# Sequence changes in a minibinder against a HigA-family antidote protein

The target was a bacterial addiction module antidote protein of the HigA family.

Target sequence: MTIQRQHLDQIDFSDVAEGADLMPPVTPGEILRTDFMEPLGLSANALAKALHVPPNRITAILNGTRSITADTALRLARYFKTTPQSWLNLQKNYELEVAKRTVGRAIETEVEPYAA

Starting binder sequence: SNYPTREQARRLLRELVSKGLVADNPSYLSLLQQAYSQEGVRNFFANYIDVAEETGIELTEERFERIKAVMKKMLEEFRKEEEQ

Predicted structure:
Amino acid sequence: MTIQRQHLDQIDFSDVAEGADLMPPVTPGEILRTDFMEPLGLSANALAKALHVPPNRITAILNGTRSITADTALRLARYFKTTPQSWLNLQKNYELEVAKRTVGRAIETEVEPYAA
Amino acid sequence: SNYPTREQARRLLRELVSKGLVADNPSYLSLLQQAYSQEGVRNFFANYIDVAEETGIELTEERFERIKAVMKKMLEEFRKEEEQ
């Protein structure tokens, strides 16, 4: 009836995606800058003021040096009329992709799946 | 190019939203820019399932097949646009 998350690992998507090349991961800050702030003409300082956070929190997120925390996700969701889960998922997806590319093979070698 | 442009990803997202297949959710846009790879497509559907409780749009088998069909068609169009 519905597709389960564990089923996704077993599906071959070659009928949709022909390439194997990995693009550089897109940071949550890049999305915030290009898809939210730039269309509205918002500076980092203006956004920080609107969210009631220090400006360096916003600039660090935009530069990719600070993650989006739950506190920031709640503020962004209220301001931009999104959900906090959307912002946290952006962050989670980014962190997972980076981890897969850097330590993923080592983990697959070192950690055995639980066996029944 | 090794991945769809942001404008191409917006076009794909708009098409999927217009067909009622996905919510207009910012978490999809960056994932659609990775859709030339199987891992990127898999991550898109994983995110779909993860946000279904918030969006109210579940990944049924019908939606899954329809989304794949739209992706296949539009990603082929994007690649043709790059073959100038």

All structures and binding effects described here were predicted computationally, and none was measured in an experiment.

## 1. T5S, A35S and V41I

In the starting binder, the initial reference, Thr5 had no steady target contact, Ala35 (helix 2) grazed target Ala17, and Val41 (helix 3) rested on target Phe13. Given T5S, A35S and V41I, the mutant was expected to roughly equal the reference in binding, and it was not kept. Ser35 met target Leu22 and Ile41 additionally reached target Val16 and Ala17, without evident net benefit.

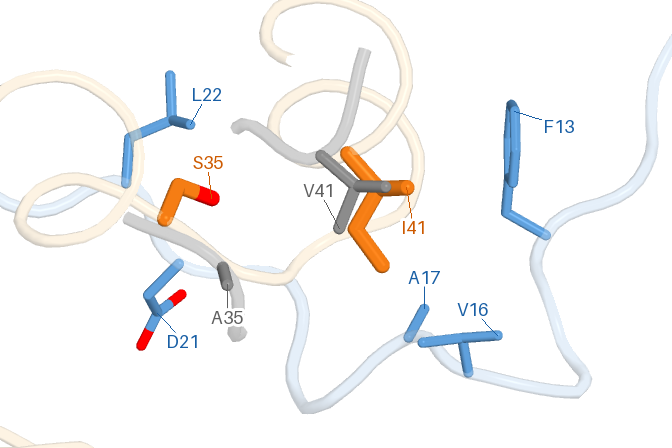
V41I and A35S near target Phe13, Val16, Ala17 and Leu22, with old side chains gray, new ones orange and target residues blue. Throughout, dashed lines are the polar contacts of just the one model drawn; some don't hold up in repeat predictions, and the text doesn't count them.

## 2. N2M

N2M replaced a loop asparagine that only brushed target Asp21. The change left the predicted stability of the complex essentially unaltered, so the reference stood. Methionine lay against Asp21, but a nonpolar side chain probably had little to gain from a charged partner.

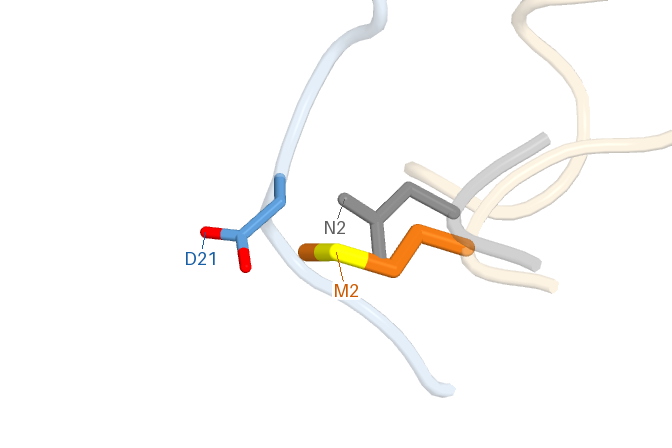
N2M beside target Asp21.

## 3. N43H

Binder Asn43, in helix 3, made marginal contact with target Glu97. With N43H, the computed result was improved binding, and this mutant became the reference. His43 settled against target Asn93, while binder Leu31 and Ala46 gained contacts with target Ile31 and Arg5, respectively. The ring may have filled space that asparagine had left open.

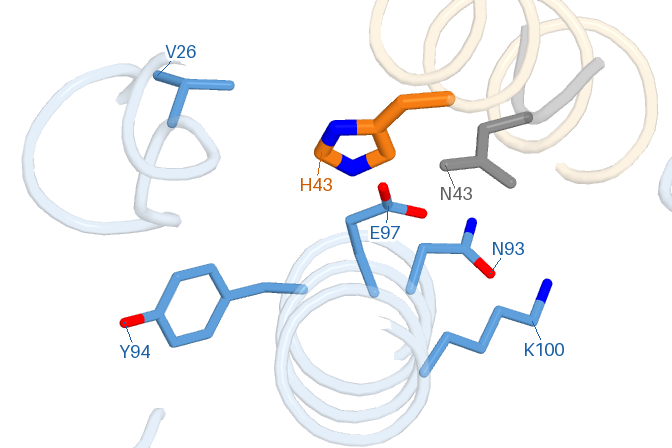
N43H among target Asn93, Tyr94 and Glu97.

## 4. L59M

Binder Leu59, in a loop, packed against target Ile3 and shared a backbone hydrogen bond with it. The binder bearing L59M was predicted to hold the target better than the reference, which it replaced. Both interactions persisted, and elsewhere binder Asn2 engaged target Asp21, and binder Gln34 target Pro24 and Pro25. The local contacts did not explain the gain.

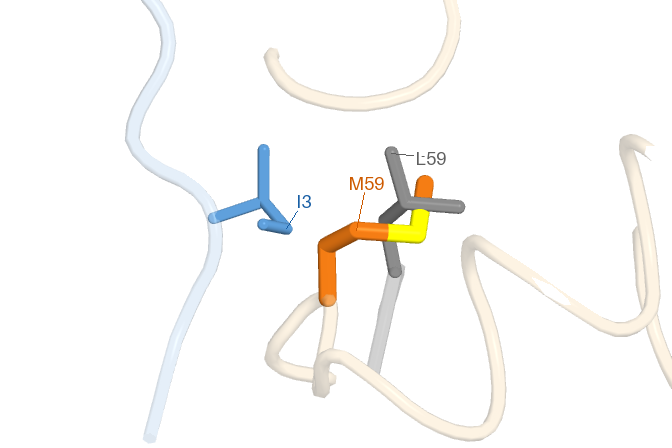
L59M beside target Ile3.

## 5. S27A and L31Y

In binder helix 2, Ser27 touched target Phe36 and Leu90, and Leu31 touched target Val26 and Ile31. When S27A and L31Y were applied, predicted binding fell sharply, and both were discarded. Ala27 retained only Leu90, while Tyr31 turned to target Leu90 and hydrogen-bonded to target Asn93. Tyrosine may have fitted poorly in leucine's nonpolar site, although neither change was isolated.

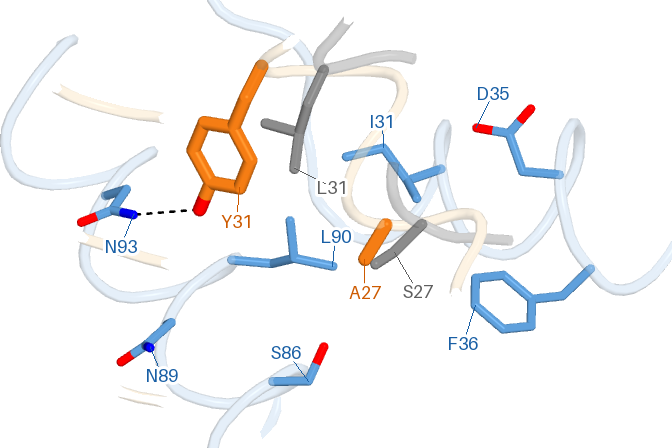
S27A and L31Y near target Ile31, Phe36, Leu90 and Asn93.

## 6. E39Y, E54D and K72P

In binder helix 3, Glu39 lay against target Leu22 and Glu54 hydrogen-bonded to target Thr83; Lys72, in helix 4, skimmed target Asp15 and Val16. Given E39Y, E54D and K72P, the mutant was expected to fall far short of the reference and was rejected. No reliable bound arrangement emerged. Proline might have disrupted helix 4, but the other changes could also have contributed.

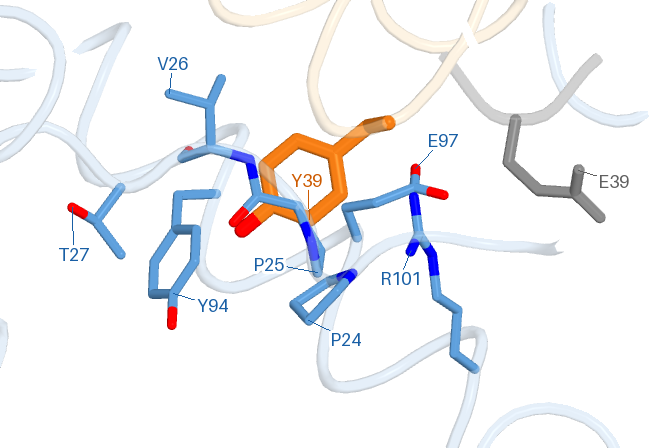
E39Y near target Pro25, Tyr94 and Glu97, with the mutant superimposed on the earlier design's pose.

## 7. V41W

V41W enlarged the helix 3 residue resting on target Phe13. The change greatly destabilized the modelled complex and was dropped. The binder could no longer be placed with confidence. Since isoleucine had been tolerated in the first mutant, the site probably had room for modest growth but not for an indole ring.

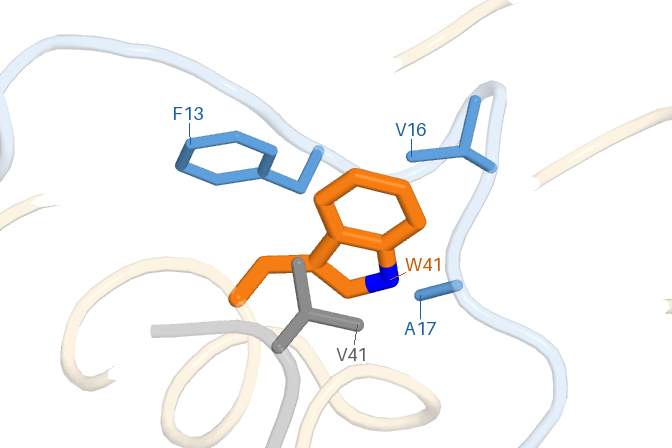
V41W beside target Phe13, Val16 and Ala17.

## 8. N47Y and V51Q

In binder helix 3, Asn47 touched and hydrogen-bonded to target Asn93, whereas Val51 had no lasting partner. With N47Y and V51Q, the predicted result was stronger binding, and both were carried forward. Tyr47 lay across target Asn89 and Leu90 and hydrogen-bonded to the backbone of target Ser86; Gln51 bonded to Ser86 and Asn89. Together, the longer side chains seemed to suit this partly polar target helix.

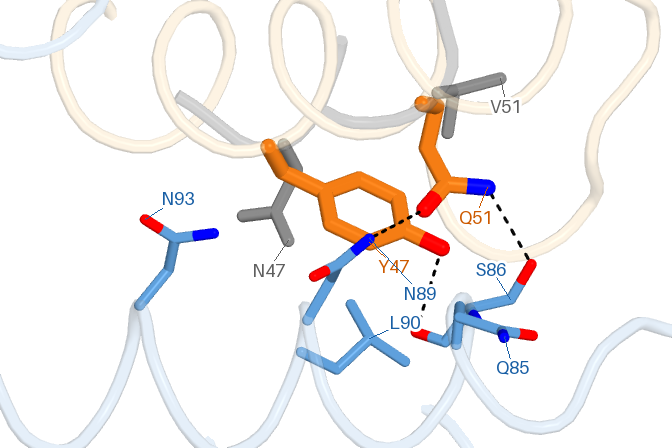
N47Y and V51Q facing target Ser86, Asn89, Leu90 and Asn93.

## 9. P26L

Binder Pro26, at the start of helix 2, sat against target Asp35 and Phe36. The binder bearing P26L was predicted to bind far worse than the reference and was set aside. Leu26 kept only Phe36, binder Ser30 lost its hydrogen bonding to Asp35, and binder Ser27 left target Leu90. Proline's compact, rigid ring probably helped seat this helix.

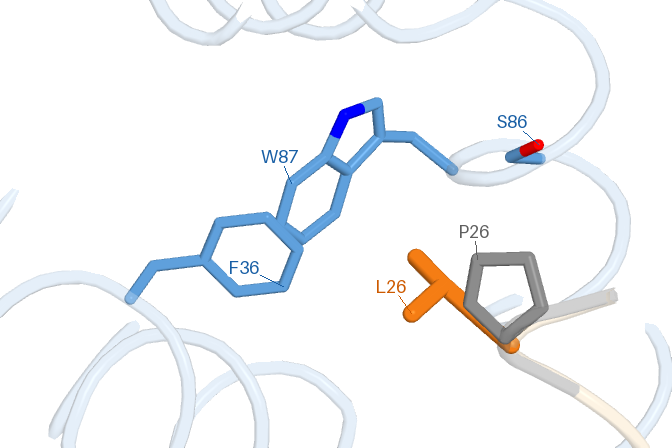
P26L near target Phe36, Ser86 and Trp87, with the old binder superimposed on the new pose.

## 10. M59D

Binder Met59 held the loop against target Ile3 through packing and a backbone hydrogen bond. When M59D was applied, computed binding stayed about level, and methionine was retained. Aspartate lost both interactions and touched target Thr2 instead. The position appeared permissive, though the contacts did not show why these losses cost so little.

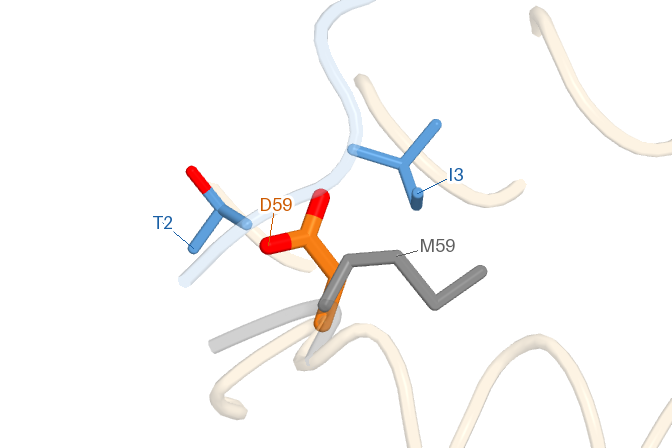
M59D beside target Thr2 and Ile3.

## 11. F45N, Y47G and E54D

Along binder helix 3, Phe45 contacted target Leu8 and Phe13; Tyr47 engaged target Ser86, Asn89 and Leu90; and Glu54 met target Thr83 and Gln85. Given F45N, Y47G and E54D, the mutant was expected to bind much more weakly than the reference and was rejected. Its placement was uncertain. Removing the aromatic rings plausibly stripped away packing, and glycine may have loosened the helix, but the effects could not be separated.

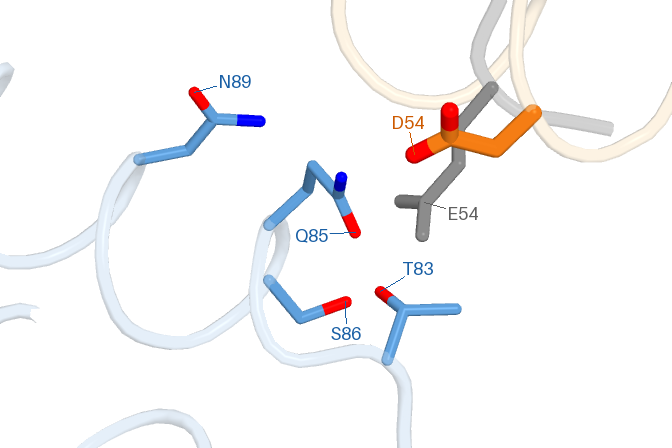
E54D near target Thr83, Gln85, Ser86 and Asn89.

## 12. N25H, S27A and M59T

Binder loop residue Asn25 had no steady partner, Ser27 touched target Leu90, and Met59 engaged target Ile3. Together, N25H, S27A and M59T stabilized the predicted complex and gave the new reference. His25 grazed target Phe36 and Ser86, Ala27 kept Leu90, and Thr59 kept only the backbone bond. Binder Tyr36 gained a backbone hydrogen bond with target Ala20. Alanine may have favored helix 2, but no single change could be credited. Its acceptance here pointed to L31Y as the likelier problem in mutant 5.

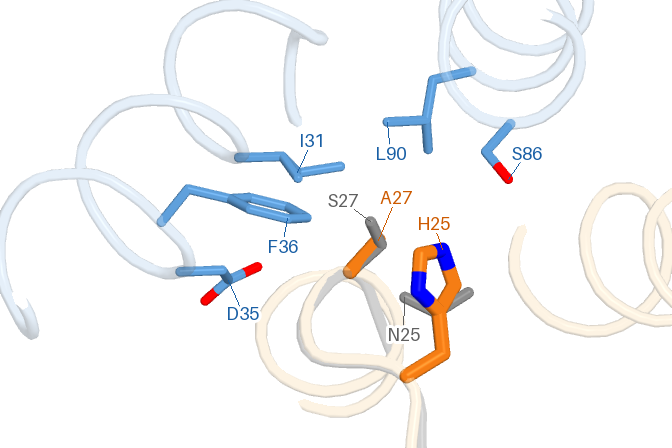
S27A and N25H near target Phe36, Ser86 and Leu90.

## 13. L31V

Binder Leu31, in helix 2, nestled against target Ile31. With L31V, the modelled result was a large loss of binding, so leucine stayed. Valine scarcely reached Ile31, and binder Gln34 and His43 lost interactions with target Val26 and Asn93, respectively. Considered alongside L31Y, this suggested a need for leucine's particular shape, valine being too short and tyrosine too bulky.

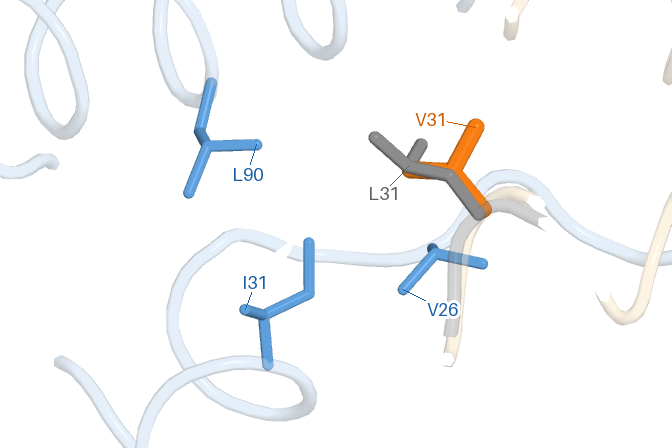
L31V among target Val26, Ile31 and Leu90.

## 14. E61Q

Binder Glu61, in helix 4, touched target Met1 and Ile3 and shared a backbone hydrogen bond with Met1. The binder bearing E61Q was predicted to bind about as well as the reference, which was retained. Glutamine preserved the bond but lost the packing, implying that neither that packing nor the negative charge was essential.

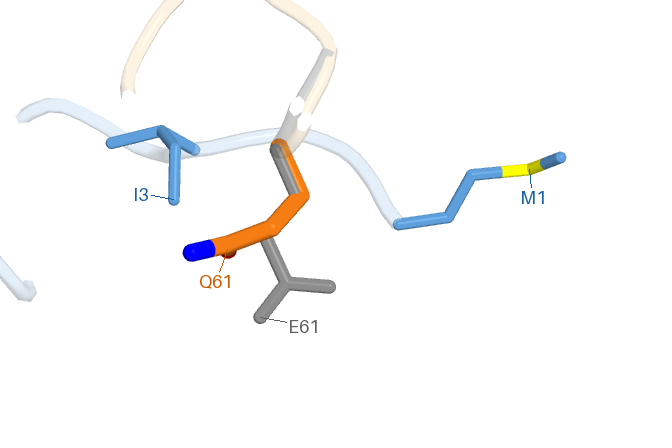
E61Q beside target Met1 and Ile3.

## 15. N2F

Binder loop residue Asn2 now rested on target Met23. When N2F was applied, predicted binding went down, and the change was discarded. Phenylalanine found no stable partner, and binder Tyr36 lost its backbone bond with target Ala20. Unlike the flexible methionine tolerated earlier, the rigid ring may have been unable to settle against this target loop.

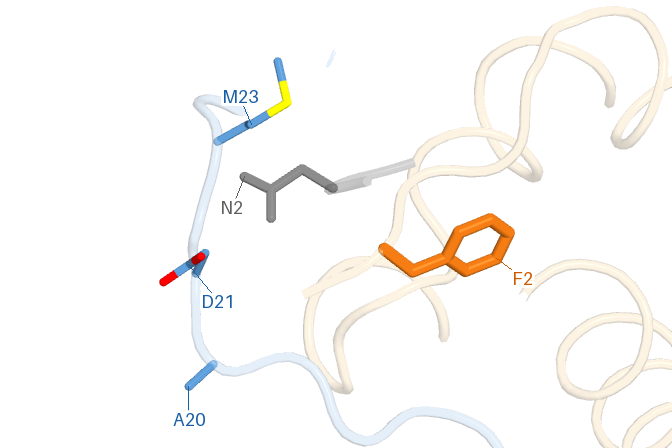
N2F near target Ala20, Asp21 and Met23.

## 16. R42L

Binder Arg42, in helix 3, hydrogen-bonded to the backbone of target Leu8 and Ile11 and lay against target Leu8, Asp9 and Phe13. Given R42L, the mutant was expected to fall short of the reference and was not adopted. Leucine still touched Leu8 and Phe13, but its side chain could not donate hydrogen bonds. Packing alone apparently could not replace arginine's hold on the target backbone.

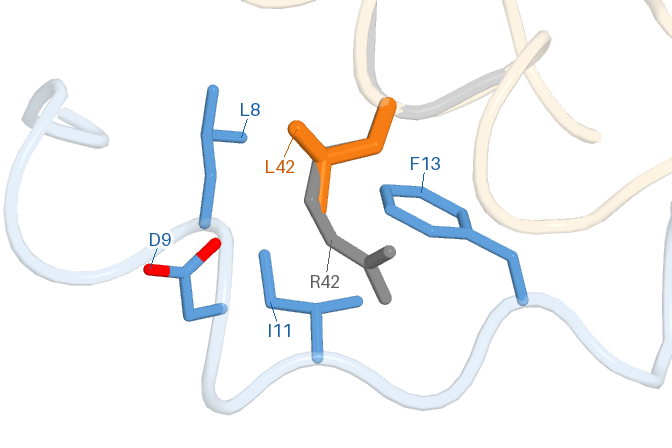
R42L among target Leu8, Asp9, Ile11 and Phe13.

## 17. Y47Q and E76I

Binder Tyr47 bonded to target Ser86 and covered target Asn89 and Leu90, while Glu76, in helix 4, sat near the like-charged target Glu18. Y47Q and E76I together strongly destabilized the computed complex and were dropped. Gln47 kept the packing partners but bonded to target Asn93 instead, and Ile76 had no steady contact. Because removing a repulsion should have helped, losing tyrosine was the likelier cause, though unproven.

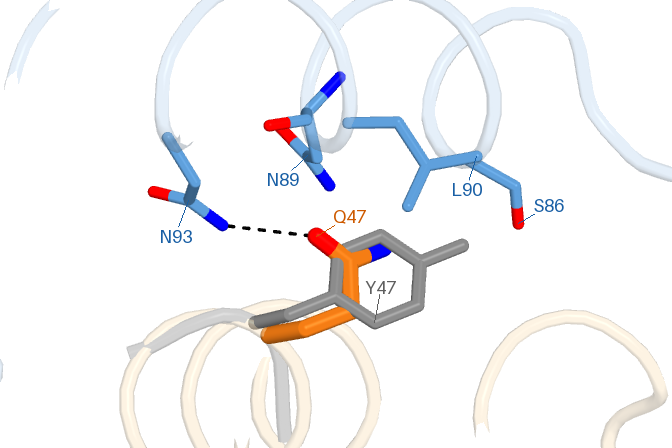
Y47Q facing target Ser86, Asn89, Leu90 and Asn93.

## 18. E54K and E61K

Binder Glu54 touched target Gln85, and Glu61 engaged target Met1 and Ile3. With E54K and E61K, the predicted result was much weaker binding, and the reference stood. Locally, only the packing of position 61 against Met1 disappeared, as it had harmlessly with E61Q. These contacts did not explain the loss; the charge reversals may have disturbed broader electrostatics.

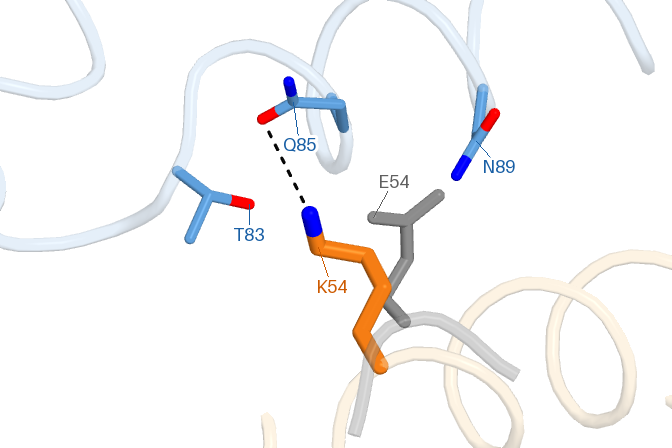
E54K near target Thr83, Gln85 and Asn89.

## 19. Q34R and Y36F

Binder Gln34, in helix 2, touched target Val26 and bonded to its backbone, while loop residue Tyr36 shared a backbone bond with target Ala20. The binder bearing Q34R and Y36F was predicted to hold the target about as well as the reference and was not kept. Arg34 formed a salt bridge with target Asp21 and bonded to target Pro24, while the backbone of binder Phe36 paired with target Glu18 and Gly19. This loop seemed to accept alternative interactions of similar value.

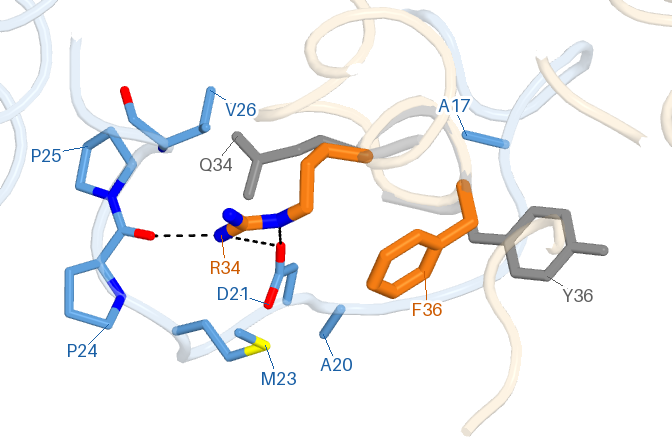
Q34R and Y36F along target Ala20, Asp21, Met23, Pro24 and Val26.

## The final design and the target's preferences

Mutant 12 was the best design, with far stronger predicted binding than the starting binder. Relative to that start, it carried N25H, S27A, N43H, N47Y, V51Q and L59T.

Final binder sequence: SNYPTREQARRLLRELVSKGLVADHPAYLSLLQQAYSQEGVRHFFAYYIDQAEETGIETTEERFERIKAVMKKMLEEFRKEEEQ

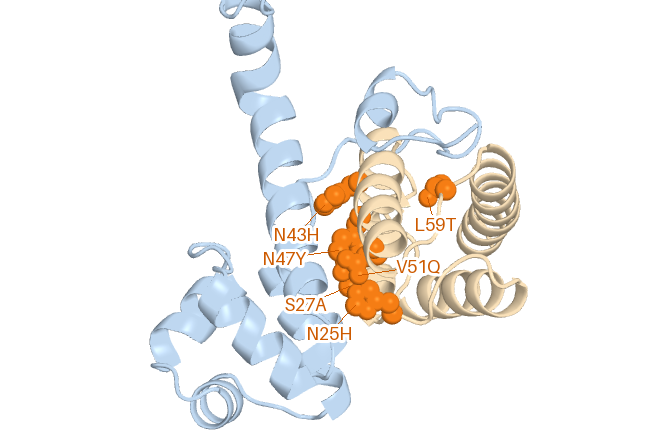
The final complex, with the target pale blue, the binder pale orange and side chains differing from the start as orange spheres.

The predictions favored a binder whose helix 3 served two target surfaces. Around target Leu8 and Phe13, it presented a modest aliphatic residue at 41, phenylalanine at 45 and an arginine at 42 that also bonded to the backbone. Along target Ser86 to Asn93, the preference was for side chains combining polarity with packing: histidine at 43, and tyrosine at 47 paired with glutamine at 51. Binder Asp50, never varied, formed salt bridges with target Arg5 and Lys92.

On helix 2, the predictions favored binder Pro26 against target Asp35 and Phe36, a small residue at 27, and Leu31 against target Ile31. Binder positions 34, 36 and 59 were more accommodating. The individual changes to avoid were tryptophan at 41, leucine at 26 or 42, valine at 31 and phenylalanine at 2. Tyrosine at 31, loss of the rings at 45 and 47, proline in helix 4 and lysines at 54 and 61 were also disfavored, although each was examined only alongside other changes.